Target, a DUF493 domain-containing protein from Flexistipes (possibly one domain of it): MANRFDELMEFPSIYTFKIIGKNSGTFKKDVQNLKTEDREWEQTEALSKGDNYISFRLTTVIENSDELEYFYRHISKIRDLHFYV

Starting design, a 94-residue minibinder: GEFDFKSLEEVVEEVVSILREYGLKRDERESRRRLEYAVEKYKGDEKRQGEEVARELAKLMFKVKNEKAFDKLEKVMLALFEAFGVKPVVSPFN

Backbone model:
Amino acid sequence: MANRFDELMEFPSIYTFKIIGKNSGTFKKDVQNLKTEDREWEQTEALSKGDNYISFRLTTVIENSDELEYFYRHISKIRDLHFYV
Amino acid sequence: GEFDFKSLEEVVEEVVSILREYGLKRDERESRRRLEYAVEKYKGDEKRQGEEVARELAKLMFKVKNEKAFDKLEKVMLALFEAFGVKPVVSPFN
């Protein structure tokens, strides 16, 4: 069954998840646990001026819409999460 | 670009300035209208103003395709969280 991502993009696709949350051990650990070992990941990060918030960008190849849905579902459950796209 | 916002009006002006810098004229016009409305609607309630500004900024960031503009808007969002303690913004995929 096609999900809405099938309507928006073609696969495979190089995709970057952009994830902002509190600069906490909990948030950072949950973000690192998102990176599955079955593929290559690129990661960059940036801190807010006061160091209280951190932005992660995780880039990988997404093979189909179900994978994209899987990752967004897991991102939405990250503790201390503030924003993602 | 590190930002140290003292007011939500500064946030609005910075978002508009970024969009103008990258020639995003439709987004600039729409964002000014929506962000200014959020600030005016909740005048006297800075916490609520911050929440609504962050919400509108998130909607903009979801649709902006210019990568350099997005990078600068992300820095604005980080500074907004830092300066105003805004609670988490709802997922764009609801």
């Amino acid at each position: 069954m096609a999900n809405r991502f099938d309507e928006l993009m073609e696969f495979p696709s190089i995709y970057t998840f952009k994830i902002i949350g509190k600069n906490s051990g909990t948030f950072k650990k949950d973000v690192q646990n998102l990176k599955t070992e079955d593929r290559e990941w690129e990661q960059t990060e940036a801190l807010s001026k006061g160091d209280n918030y951190i932005s992660f960008r995780l880039t990988t190849v997404i093979e189909n819409s179900d994978e994209l849905e899987y990752f967004y579902r897991h991102i939405s459950k990250i503790r201390d999460l503030h924003f993602y796209v | 670009g590190e930002f140290d916002f003292k007011s939500l009006e500064e946030v609005v002006e910075e978002v508009v300035s970024i969009l103008r810098e990258y020639g995003l004229k439709r987004d600039e016009r729409e964002s000014r209208r929506r962000l200014e409305y959020a600030v005016e609607k909740y005048k006297g309630d800075e916490k609520r103003q911050g929440e609504e500004v962050a919400r509108e900024l998130a909607k903009l960031m979801f649709k902006v395709k210019n990568e350099k503009a997005f990078d600068k808007l992300e820095k604005v969002m980080l500074a907004l969280f830092e300066a105003f303690g805004v609670k988490p913004v709802v997922s764009p995929f609801n």

The site is mostly a face of the target's strands, including Lys18, Ile20, Tyr53, Ser55, Arg57 and His82 to Val85, bordered by the Ser48 to Asn52 loop and by helical Phe5 and Tyr72. Each round makes swaps in the baseline, the best binder so far. All structures and outcomes are model predictions, and experiments might disagree.

Round 1. Binder Val16, in helix 1, has no steady target contact. Imagine a version differing only by V16A. How would its affinity compare?

Result: Predicted affinity is roughly unchanged, and the baseline stays. Alanine also makes no steady contact, so the trimming probably goes unnoticed at the interface.

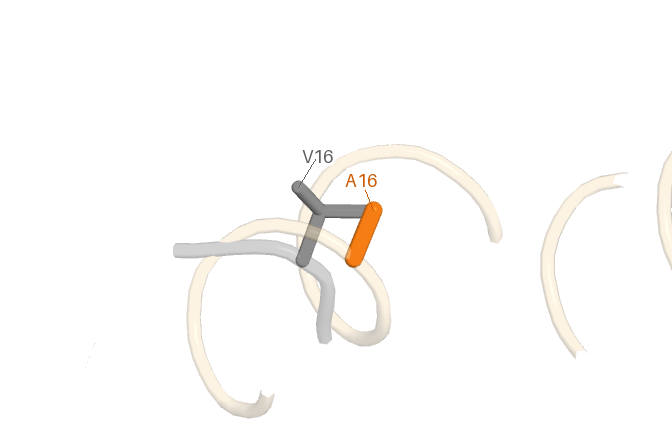
V16A, with the old side chain gray and the new one orange; target residues, blue when shown, are too distant to draw. The close-ups each come from a single predicted structure, whose polar contacts are dashed; the description keeps to bonds found in a majority of the models.

Round 2. Binder Glu74, in helix 4, hydrogen-bonds to target Ser55 and forms a salt bridge with Arg57. Is E74T worth pursuing?

Result: No, it is predicted to bind worse. Threonine only grazes Ser55, apparently lacking the reach and charge for those bonds. A new contact between binder Glu82 and target Tyr53 does not compensate.

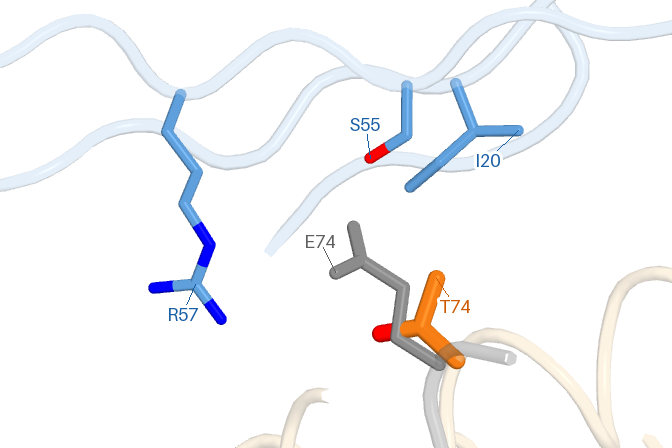
E74T with target Ile20, Ser55 and Arg57.

Round 3. Binder Met77, in helix 4, rests against target Phe83. Verdict on M77F?

Result: Detrimental in the prediction. The ring reaches target Ile20 as well as Phe83, but contacts shift around it: binder Leu78 loses target Tyr53, and binder Phe81 loses target Phe83. A rigid ring may crowd neighbors that flexible methionine accommodates.

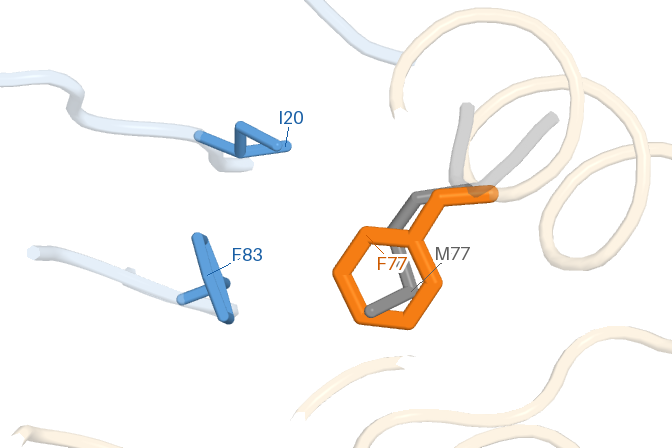
M77F with target Ile20 and Phe83.

Round 4. Binder Leu35, in helix 2, has no steady target contact, while Pro88, in the tail loop, leans on target His82. How would affinity compare after L35M + P88V?

Result: Predicted affinity is higher, and this becomes the baseline. Met35 stays off the interface. Val88 takes over from binder Val89 in a backbone hydrogen bond with target His82, and binder Phe62 and Pro92 gain target Phe83 and Tyr84, respectively. Valine's backbone NH, which proline lacks, may help the tail pair with the strand, though neither swap is tested alone.

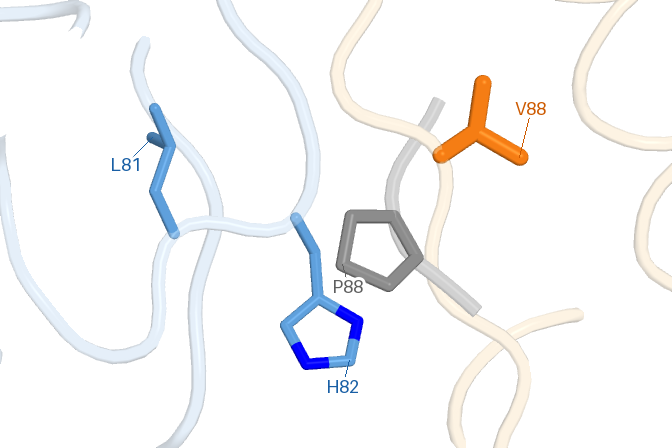
P88V with target Leu81 and His82.

Round 5. Binder Val90, in the tail, only brushes target Tyr84. Is V90I worth pursuing?

Result: Yes, it is predicted to bind better and joins the baseline. Isoleucine touches Tyr84 just as lightly, so the contacts do not explain the gain.

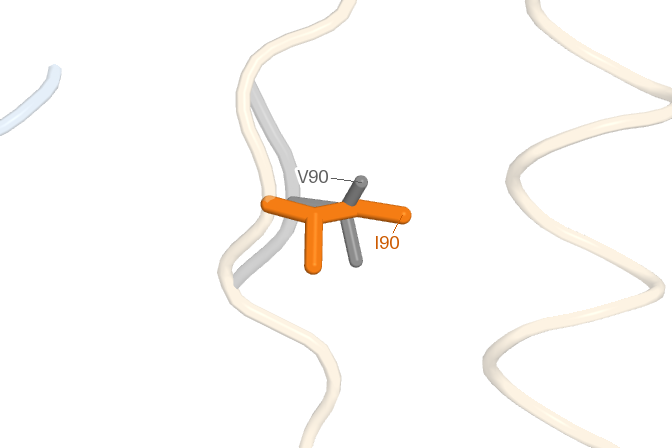
V90I, with no target residue close enough to draw.

Round 6. Binder Phe62, in helix 3, contacts target Phe83 and Val85. Binder Leu78, in helix 4, nestles among target Ile20, Ser48, Tyr53 and Ser55. Verdict on F62L + L78V?

Result: Strongly detrimental to predicted binding. Leu62 keeps only Val85, and Val78 only Ile20 and Ser48. The smaller side chains probably leave the interface underfilled, but their shares of the loss cannot be separated.

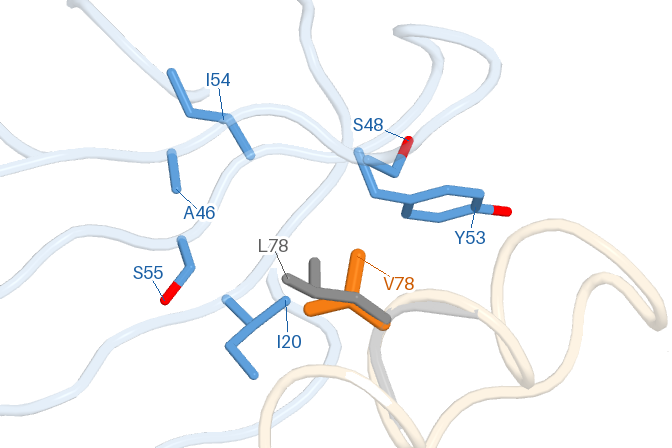
L78V with target Ile20, Ser48, Tyr53, Ser55 and their neighbors.

Round 7. Binder Leu78 still fills its place by target Ile20, Ser48, Tyr53 and Ser55. How would affinity compare with L78Q alone?

Result: Predicted affinity is much lower. Glutamine loses Tyr53 and scarcely meets the others, and the salt bridge from binder Asp4 to target Lys49 disappears. Taken with the valine variant, this suggests the spot needs both leucine's reach and its nonpolar surface.

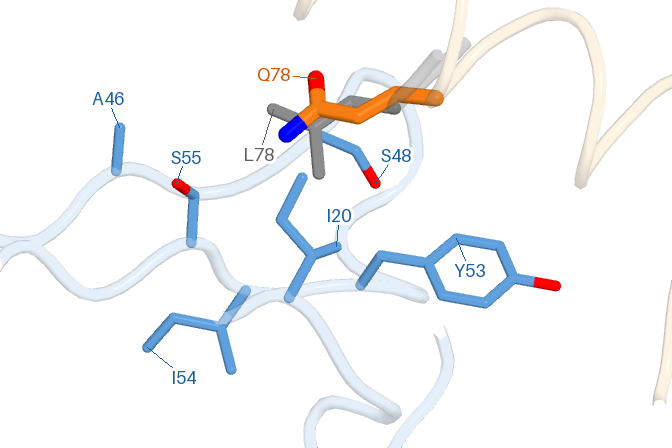
L78Q with target Ile20, Ser48, Tyr53, Ser55 and their neighbors.

Round 8. Binder Lys68, in helix 4, has no steady target contact, and Val88 pairs its backbone with target His82. Is K68R + V88P worth pursuing?

Result: No, it is predicted to bind far worse. Arg68 has no steady contact either. Pro88 leans on His82, the backbone bond returns to binder Val89, and binder Val86 and Lys87 lose their hold on His82. This echoes round 4 in reverse and points toward proline disturbing the pairing, though K68R could contribute.

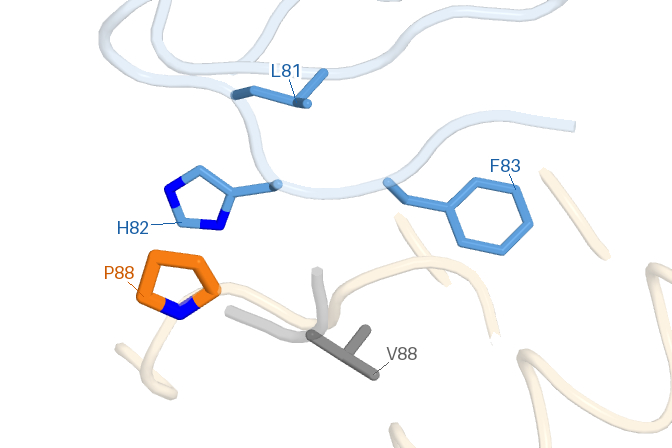
V88P with target Leu81, His82 and Phe83.

Round 9. Binder Glu74 bonds to target Ser55 and Arg57, while Phe93, in the tail, lies against target Phe5 and Tyr72. Verdict on E74A + F93L?

Result: Strongly detrimental in the prediction, with no reliable placement of the binder from which to read contacts. Alanine cannot make glutamate's bonds, whose loss seemed costly in round 2. Removing the aromatic ring may add to the damage.

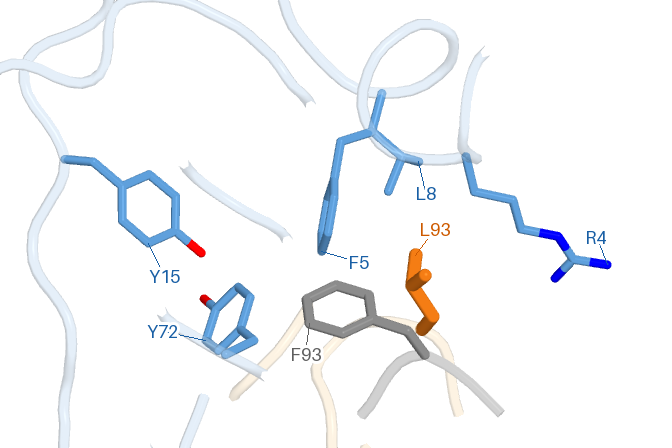
F93L with target Arg4, Phe5, Leu8, Tyr15 and Tyr72.

Round 10. Binder Pro92, in the tail, sits against target Tyr84 and Val85. Imagine changing only this residue, by P92M. How would affinity compare?

Result: Predicted affinity is much lower. Methionine keeps Val85 but trades Tyr84 for target Tyr72, and binder Phe62 loses target Phe83. Proline's compact ring may hold the tail in a shape that a flexible residue cannot.

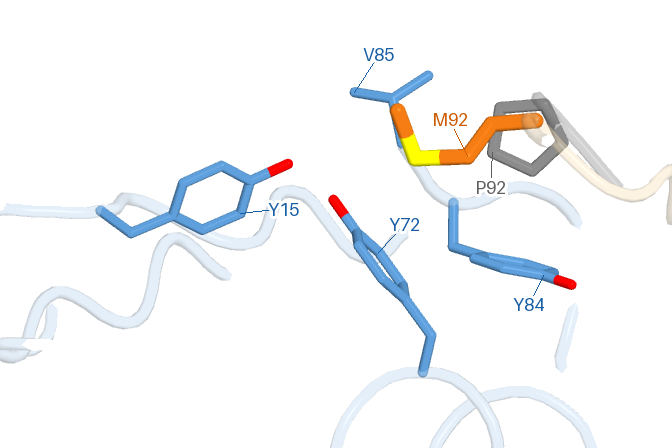
P92M with target Tyr15, Tyr72, Tyr84 and Val85.

Round 11. Binder Pro92 again starts against target Tyr84 and Val85. Is the branched alternative, P92I, worth pursuing?

Result: No, it is predicted to bind far worse. Isoleucine leaves both partners for target Phe5 and Tyr72, and its backbone hydrogen-bonds to target Arg4. Binder Phe62 again loses target Phe83. Hydrophobicity alone seems a poor substitute for proline's geometry.

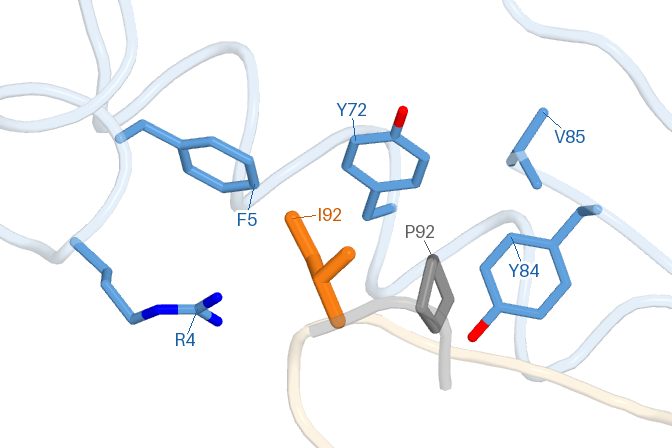
P92I with target Arg4, Phe5, Tyr72, Tyr84 and Val85.

Round 12. Binder Ala58, in helix 3, touches target Phe83. Verdict on A58E?

Result: Strongly detrimental to predicted binding, and the bound arrangement becomes uncertain. A larger, charged side chain probably fits badly against that nonpolar ring.

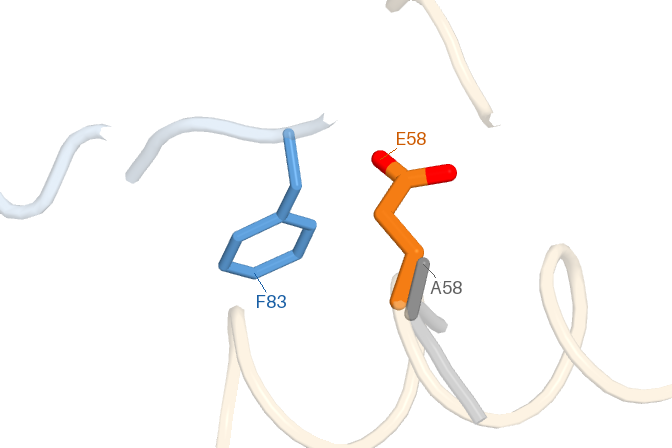
A58E with target Phe83.

Round 13. Binder Glu82, in helix 4, hydrogen-bonds to target Ser48 and to both side chain and backbone of Asn52, and lies against Gly50. How would affinity compare after E82D?

Result: Predicted affinity is much lower. Aspartate keeps Ser48 and bonds to the backbone of target Lys49 and Gly50, but loses Asn52, while binder Leu78 loses target Tyr53. The charge is the same, so glutamate's extra reach likely matters.

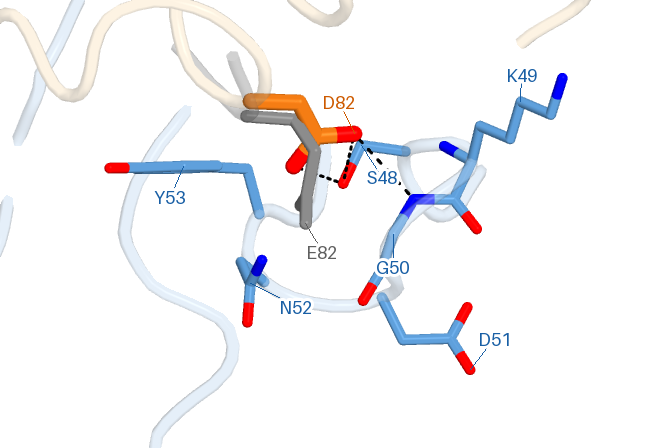
E82D with the target stretch from Ser48 to Tyr53.

Round 14. Binder Val89, in the tail, contacts target Leu81 and His82. Is V89E worth pursuing?

Result: Yes, it is predicted to bind better and becomes the baseline. Glutamate has no steady target contact, but binder Val88 now meets target Phe83, and binder Ser91 hydrogen-bonds to target Tyr84. A residue comfortable in water may let its neighbors settle more favorably.

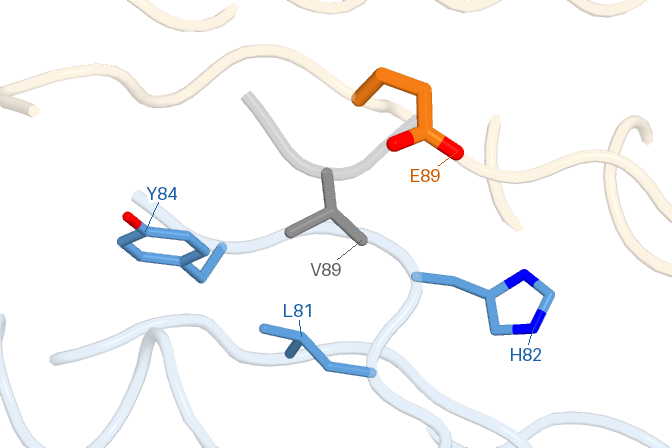
V89E with target Leu81, His82 and Tyr84.

Round 15. Binder Glu82 grips the target loop at Ser48, Gly50 and Asn52, and binder Phe93 contacts target Phe5 and Tyr72. Verdict on E82M + F93I?

Result: Strongly detrimental in the prediction, with no dependable bound structure. Methionine cannot reproduce the carboxylate's hydrogen bonds, and isoleucine lacks a flat aromatic face. Either or both could be responsible.

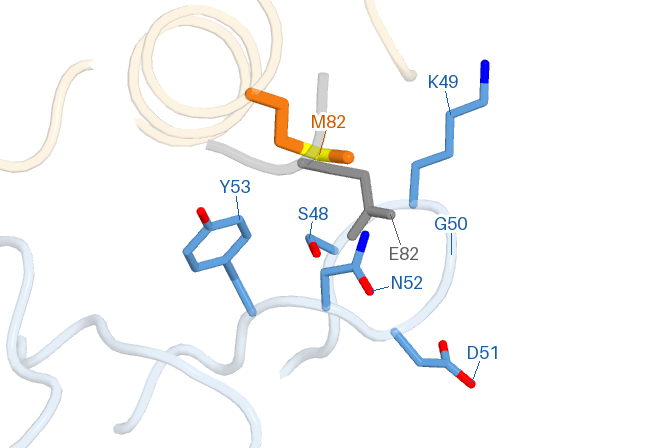
E82M with the target stretch from Ser48 to Tyr53.

Round 16. Binder Pro92 still rests on target Tyr84 and Val85. How would affinity compare after P92K?

Result: Predicted affinity is lower. Lysine finds no steady partner, although binder Ser91 gains packing against Tyr84. Like methionine and isoleucine, it gives up this position's Tyr84 contact, suggesting that proline's shape is what suits the spot.

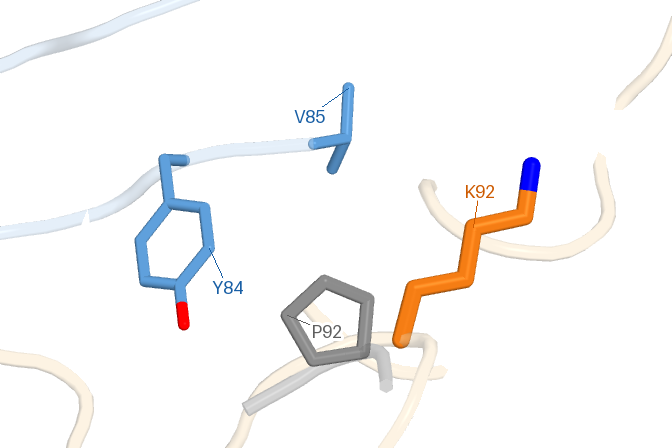
P92K with target Tyr84 and Val85.

Round 17. Binder Gly1, in the opening loop, shares a backbone hydrogen bond with target Leu47. Is G1K worth pursuing?

Result: Not for binding, which is predicted to stay about the same, so the baseline stands. Lysine has no steady contact, implying that this bond at the chain's end contributes little.

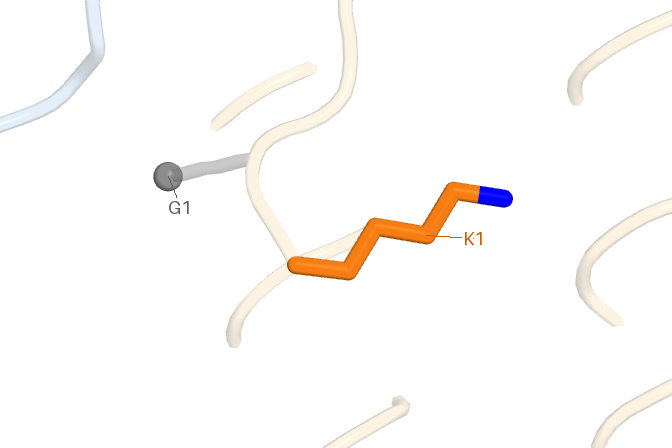
G1K, with the old binder laid onto the new pose and no target residue close enough to draw.

The best design overall comes from round 14 and carries L35M + P88V + V89E + V90I. It is predicted to bind far better than the start, with a confidently modelled interface.

Its sequence: GEFDFKSLEEVVEEVVSILREYGLKRDERESRRRMEYAVEKYKGDEKRQGEEVARELAKLMFKVKNEKAFDKLEKVMLALFEAFGVKVEISPFN

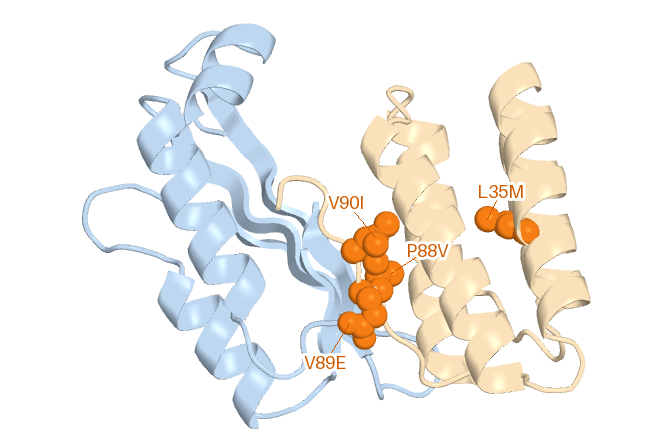
The whole complex, with the target pale blue, the binder pale orange and side chains that differ from the start as orange spheres.

The predictions favor a snug nonpolar center over target Ile20, Tyr53, Phe83 and Val85: small Ala58, flexible Met77 and Leu78 on the binder, alongside its aromatic Phe62 and Phe81. Around that center they favor long acidic side chains, binder Glu74 for target Ser55 and Arg57, and binder Glu82 for target Ser48 and Asn52.

In the binder's tail, they favor Val88 pairing its backbone with target His82, glutamate at 89, isoleucine at 90, and Pro92 against target Tyr84 and Val85. Binder Phe93 is best left on target Phe5 and Tyr72, although it, like Phe62, is changed only in paired swaps. The predictions argue against charge at binder position 58, a ring at 77, a polar or shorter residue at 78, shortening Glu74 or Glu82, replacing Pro92 and, less certainly, proline at 88.